Student: The target is the beta domain region of a bacterial DNA polymerase.

Target sequence: MNIKVSHAIHKKELLLQYQEQKQKERQLQETALQEAQRLALMLVEQFGIERVYLVGPLAYNKFTAGMKLELALEGIPTGTYASALGYLKQSSTFELDLIDLQQADTWTKLALKEKGKLLAKK

Starting minibinder: MKKKDKKLTEYDLRKGKDLLRMFKSTEEFYKKVRKVFIENGFSKKQAEESAEIVKEEYDKEQQ

Predicted complex (target, then binder):
């Protein structure tokens, strides 16, 4: 195999690897978004939470493997947070961060305002 | 140490860096941080210091 042909094969392999990685990233983001929507509905329907928003990297299309699904919760019924978190952790293979908007820090409020997405409501 | 003067937590820093990546410019990031932090009872100086800490940590990661 001459050097020019070997170089061309290496360029094709690099392009294919890049395309495959981008497709895997899109598939992960789609799967994560579907899971976030499923969990948001569960929070509203089973735990009586008023509204659930997507925040964090998934809301920005920057979600990668190992990141947490970050859900911001509005209107959590008294005494419900711990049971909701426990139930969701058993129901999902994704790492979760459930954020009570009534007690959210200023950075979370900024993130919600700029890039938050409503997933579910009563 | 006053409540308003404590350092950013690891959680706050991560969120700030994620948001910095989203803005078109550092100037836009600073503007948004100032606005929202002031609306939530922080001084302009505190908001600017918080944004600066995030920017510095972000820049270190780019090295």
């Amino acid at each position: 195999m001459n050097i020019k042909v070997s170089h061309a094969i290496h360029k094709k392999e690099l392009l294919l690897q890049y395309q495959e990685q981008k497709q895997k990233e899109r598939q992960l983001q789609e799967t994560a978004l579907q899971e976030a929507q499923r969990l948001a509905l569960m929070l509203v329907e089973q735990f009586g939470i008023e509204r659930v928003y997507l925040v964090g990297p998934l809301a920005y299309n920057k979600f990668t493997a190992g990141m947490k699904l970050e859900l911001a919760l509005e209107g959590i019924p008294t005494g419900t947070y711990a049971s909701a978190l426990g139930y969701l952790k058993q129901s999902s293979t994704f790492e979760l961060d459930l954020i009570d908007l009534q007690q959210a820090d200023t950075w979370t409020k900024l993130a919600l305002k700029e890039k938050g997405k409503l997933l579910a409501k009563k | 140490m006053k409540k308003k003067d404590k350092k950013l937590t690891e959680y706050d820093l991560r969120k700030g860096k994620d948001l910095l990546r989203m803005f078109k410019s550092t100037e836009e990031f600073y503007k948004k941080v100032r606005k929202v932090f002031i609306e939530n009872g922080f001084s302009k100086k505190q908001a600017e210091e918080s944004a600066e800490i995030v920017k510095e940590e972000y820049d270190k990661e780019q090295q």

All structures and changes in binding here come from prediction, not measurement.

What happens with binder mutations Leu19Asp and Lys35Glu?

Tutor: Predicted affinity falls sharply. Leu19, in the first helix, rests against target Leu110 and Ala111, while Lys35, in the second, sits near the like-charged target Lys113. The mutant cannot be placed reliably. Burying aspartate against a hydrophobic patch is probably costly, though either mutation could contribute.

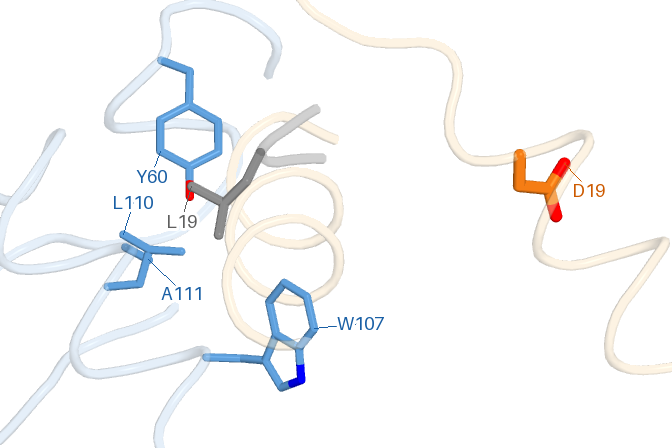
Leu19Asp overlaid on the starting pose near target Trp107, Leu110 and Ala111, with the old side chain gray, the new orange and target residues blue. Here and below, any dashes link polar atoms that lie close in one sampled model; only those that persist from model to model count as bonds in the text.

Student: What about Leu8Pro with Leu19Tyr?

Tutor: Predicted binding is essentially unchanged. Loop residue 8 loses its contact with target Trp107, but Tyr19 reaches that ring while retaining target Leu110 and Ala111. Position 19 seems to accept an aromatic side chain. The starting design remains the template.

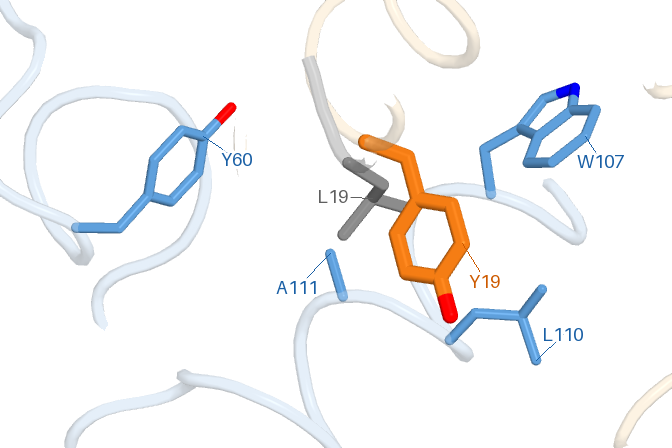
Leu19Tyr beside target Trp107, Leu110 and Ala111.

Student: And Lys15Trp with Phe42Gln?

Tutor: It ranks lower. Lys15 forms a salt bridge with target Glu70 and lies against target Trp107; Phe42, in a loop, only grazes target Thr106. The new pose is uncertain, but tryptophan cannot supply that salt bridge, which may matter.

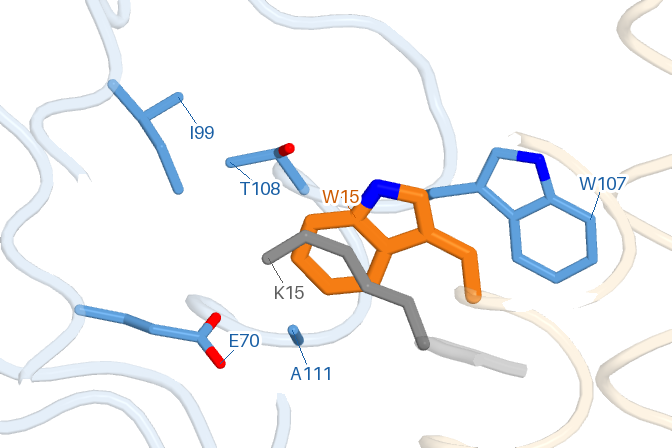
Lys15Trp with target Glu70, Trp107 and Ala111.

Student: How do Val36Tyr and Phe37Met fare?

Tutor: Predicted binding is weaker. In the second helix, Val36 meets target Leu110, and Phe37 covers target Thr106 and Trp107. No dependable pose emerges; tyrosine might crowd the site, or methionine might replace the flat ring poorly.

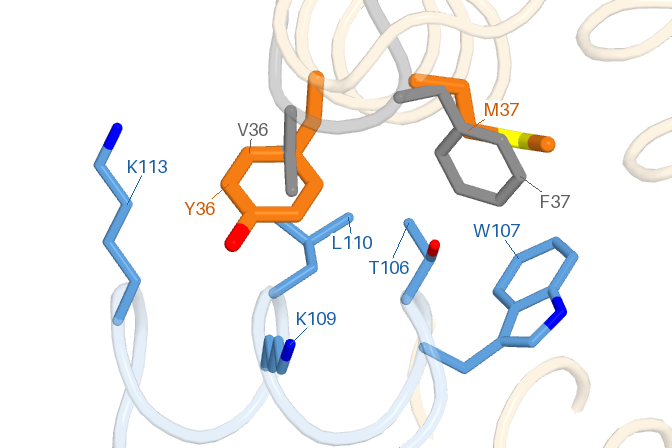
Val36Tyr and Phe37Met near target Thr106, Trp107 and Leu110.

Student: Glu39Asp together with Phe42Tyr?

Tutor: The ranking stays about level, so the template stands. The shorter Asp39 loses the salt bridge to target Lys113, suggesting that pairing is dispensable. Tyr42, like phenylalanine, just brushes target Thr106.

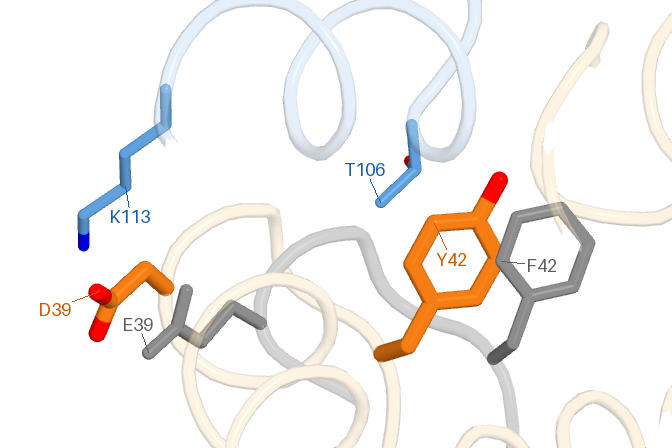
Glu39Asp and Phe42Tyr near target Thr106 and Lys113.

Student: What do Asp18Leu and Met22Trp do?

Tutor: The mutant is predicted to bind worse. Asp18 skims target Pro57 and Tyr60, while Met22, also in the first helix, nestles against target Tyr60 and Lys115. A rigid tryptophan may not fit where flexible methionine does, although the mutant's placement is unclear.

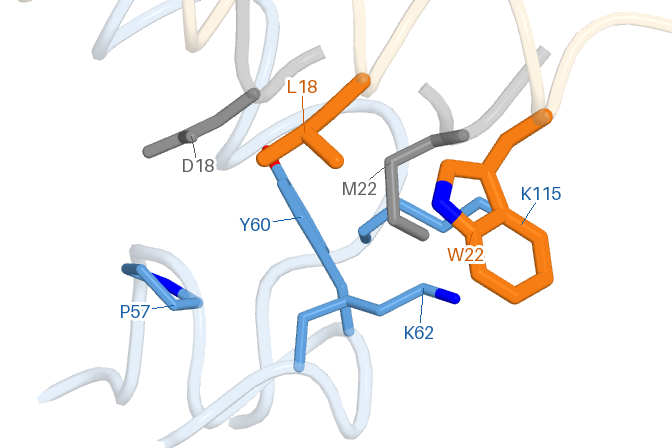
Met22Trp and Asp18Leu with target Pro57, Tyr60 and Lys115.

Student: And Asp18Arg with Phe23Asp?

Tutor: Predicted binding is reduced, and the pose is unresolved. Phe23, in the loop after the first helix, leans on target Glu114, which could repel an aspartate. Arginine's effect at lightly engaged position 18 cannot be separated out.

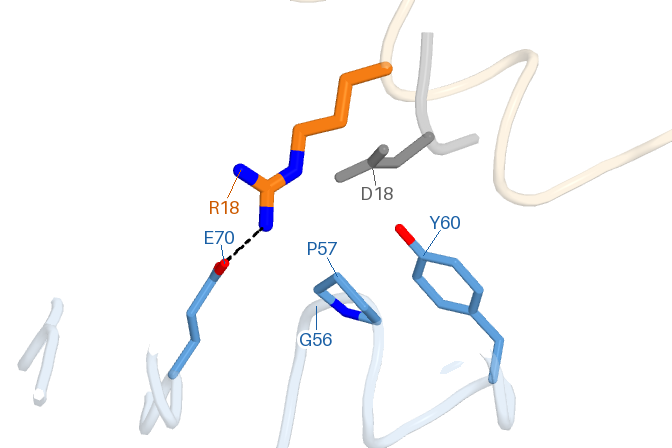
Asp18Arg near target Pro57, Tyr60 and Glu70.

Student: What about Gly16Ala and Arg21Pro?

Tutor: Predicted affinity rises, making this the new template. Gly16 hardly reaches target Trp107, whereas alanine's methyl group rests on it. Pro21 meets target Tyr60 and Lys62, where arginine had no stable contact. The pose shifts: binder Tyr11 and Asp12 gain hydrogen bonds to target Asp105 and Trp107 respectively, while binder Arg14 loses its salt bridge to target Glu70. Either mutation could be responsible.

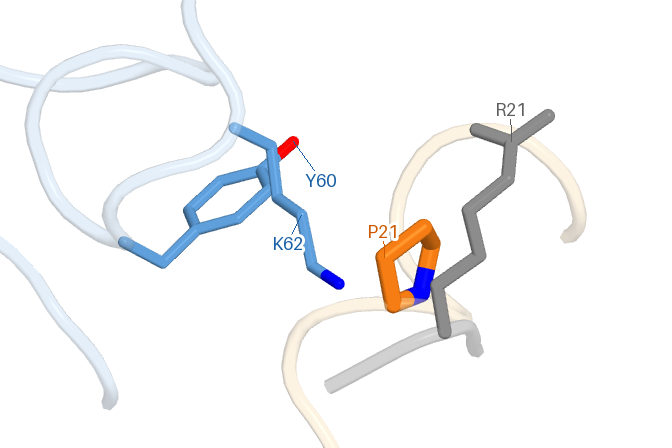
Arg21Pro beside target Tyr60 and Lys62.

Student: Take Asp12Ile, Met22Lys, Val33Tyr and Asn40Gln together.

Tutor: That ranks far lower, with no trustworthy pose. In the template, Asp12 and Asn40 hydrogen-bond to target Trp107 and Thr106 respectively, Val33 touches that tryptophan, and Met22 lies among target Tyr60, Ala111, Glu114 and Lys115. Lost hydrogen bonding, crowding or a buried charge could each hurt.

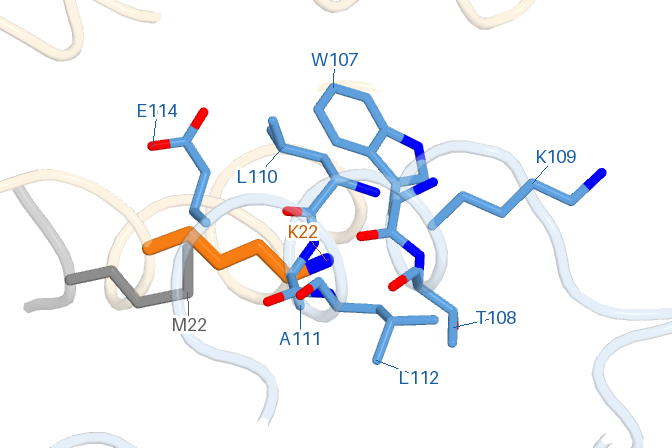
Met22Lys overlaid on the template's pose, with target Leu110, Ala111 and Glu114.

Student: And Tyr11His with Val33Leu?

Tutor: Predicted binding is much weaker, and the placement is again doubtful. Histidine may be too short to keep Tyr11's hydrogen bond to target Asp105. Leucine, like tyrosine before it, may be too large for Val33's spot against target Trp107.

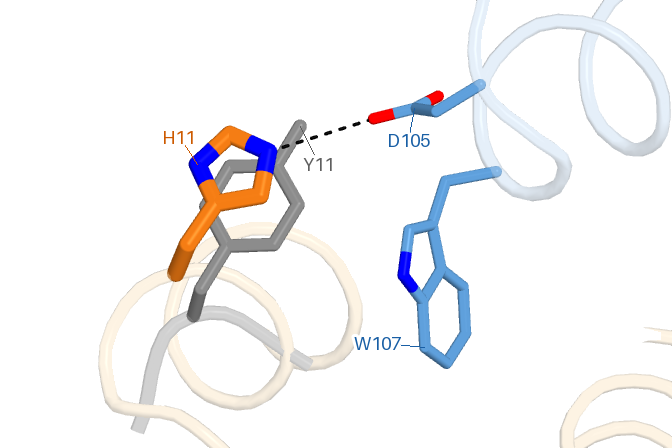
Tyr11His near target Asp105 and Trp107.

Student: What comes of Lys17Leu and Val33Thr?

Tutor: Predicted binding is improved, and both carry forward. Threonine, about valine's size, stays against target Trp107. Neither residue at 17 engages the target steadily, and binder Leu19 and Pro21 lose touch with target Leu110 and Tyr60 respectively, so the contacts do not explain the gain.

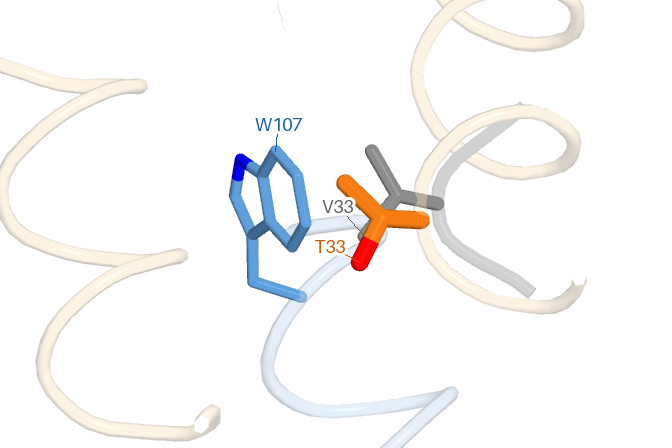
Val33Thr beside target Trp107.

Student: Phe23Leu with Lys35Glu?

Tutor: Predicted affinity drops steeply, with no settled pose. Phe23 now only skirts target Leu110 and Glu114, and Glu35 would seem to suit target Lys113 better than lysine does. Yet both mutants carrying Lys35Glu rank far lower, making it a suspect, though it never appears alone.

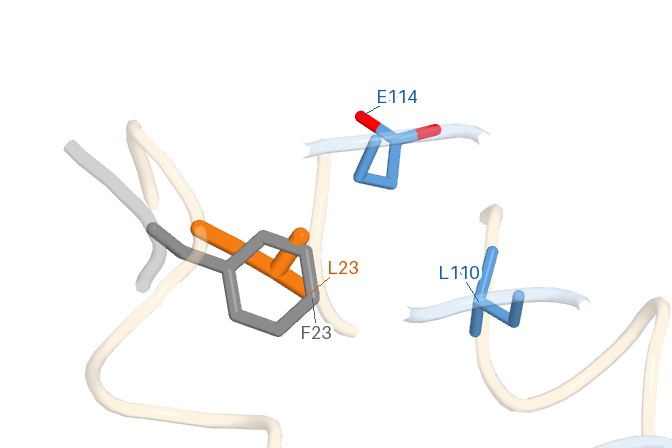
Phe23Leu near target Leu110 and Glu114.

Student: How about Asp18Met and Met22Phe?

Tutor: This is predicted to bind far worse. Position 18 loses a backbone hydrogen bond with target Tyr60. Phe22 keeps that tyrosine but gives up target Ala111, Glu114 and Lys115, and binder Lys15 loses its salt bridge to target Asp105. Methionine's flexibility at 22 looks hard to replace.

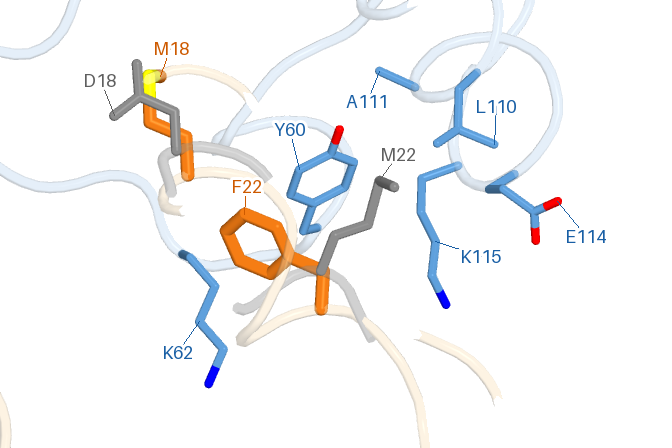
Met22Phe and Asp18Met with target Tyr60, Ala111, Glu114 and Lys115.

Student: And Lys7Pro, Asp18Lys, Thr26Ser and Glu39Lys?

Tutor: The mutant ranks higher and becomes the template. Lys18 trades the backbone hydrogen bond for a salt bridge with target Glu70, and binder Leu19 regains target Leu110. Positions 7 and 26 still lack steady contacts, and 39 still only grazes target Thr106. The bridge plausibly helps, but it is not isolated, and the earlier Arg18 mutant shows that positive charge there is no guarantee.

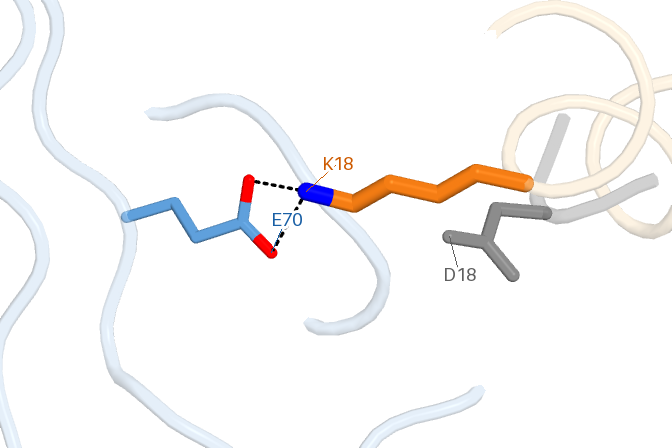
Asp18Lys with target Glu70.

Student: What about Phe29Tyr and Lys35Pro?

Tutor: Predicted affinity falls. Neither position holds a steady target contact before or after, but binder Lys32 loses target Leu110. Proline may distort the second helix.

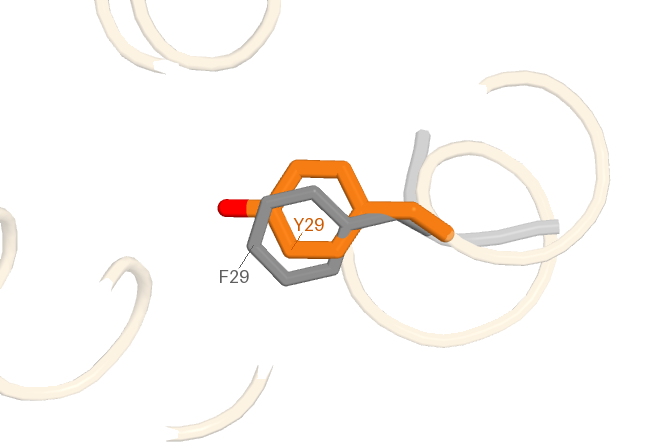
Phe29Tyr, with no target residue close enough to draw.

Student: And Phe42Tyr with Gln62Asn?

Tutor: Predicted binding is stronger, so both are kept. Neither loop position 42 nor third-helix position 62 engages the target steadily, before or after. Binder Asp12 and Leu19 gain packing against target Trp107 and Ala111 respectively, so any effect seems indirect. Phe42Tyr also appeared in a neutral mutant, leaving the credit uncertain.

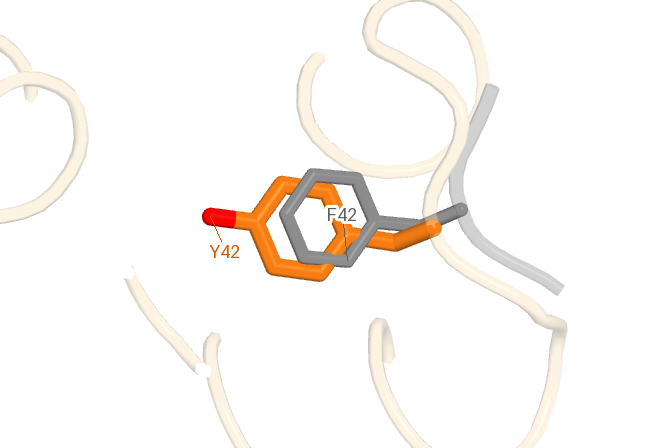
Phe42Tyr, with no target residue near enough to show.

Student: Which design ranks highest overall?

Tutor: That one, far above the start and with a confidently predicted interface. It carries Lys7Pro, Gly16Ala, Lys17Leu, Asp18Lys, Arg21Pro, Thr26Ser, Val33Thr, Glu39Lys, Phe42Tyr and Gln62Asn.

Final sequence: MKKKDKPLTEYDLRKALKLLPMFKSSEEFYKKTRKVFIKNGYSKKQAEESAEIVKEEYDKENQ

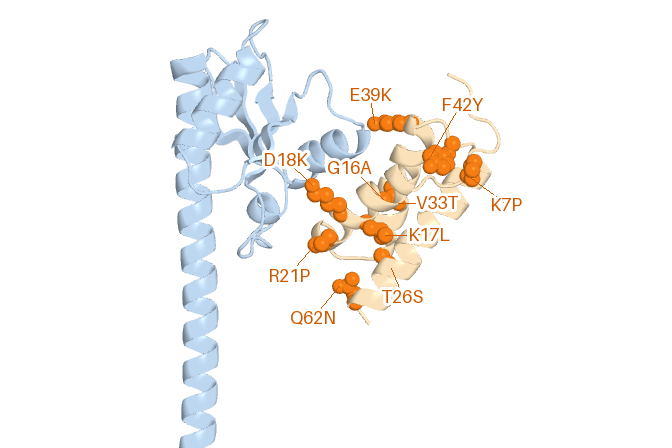
The final complex, target pale blue and binder pale orange, with side chains that differ from the start as orange spheres.

Student: So what does this target want from a binder?

Tutor: The predictions favor enclosing target Trp107, using small binder residues at 16 and 33 and hydrophobic Leu19, Val36 and Phe37. Leu19 also covers target Leu110 and Ala111, while flexible Met22 spans target Tyr60, Ala111, Glu114 and Lys115, with binder Phe23 alongside.

Around that core, they favor lysines at 15, 18 and 32, paired with target Asp105, Glu70 and Glu114 respectively. Binder Tyr11, Asp12 and Asn40 supply hydrogen bonds to target Asp105, Trp107 and Thr106, in that order.

They argue against aspartate at 19 or 23, aromatics or lysine at 22, larger side chains at 33 or 36, and glutamate or proline at 35. Each of those warnings is an inference, since every mutant changes more than one position.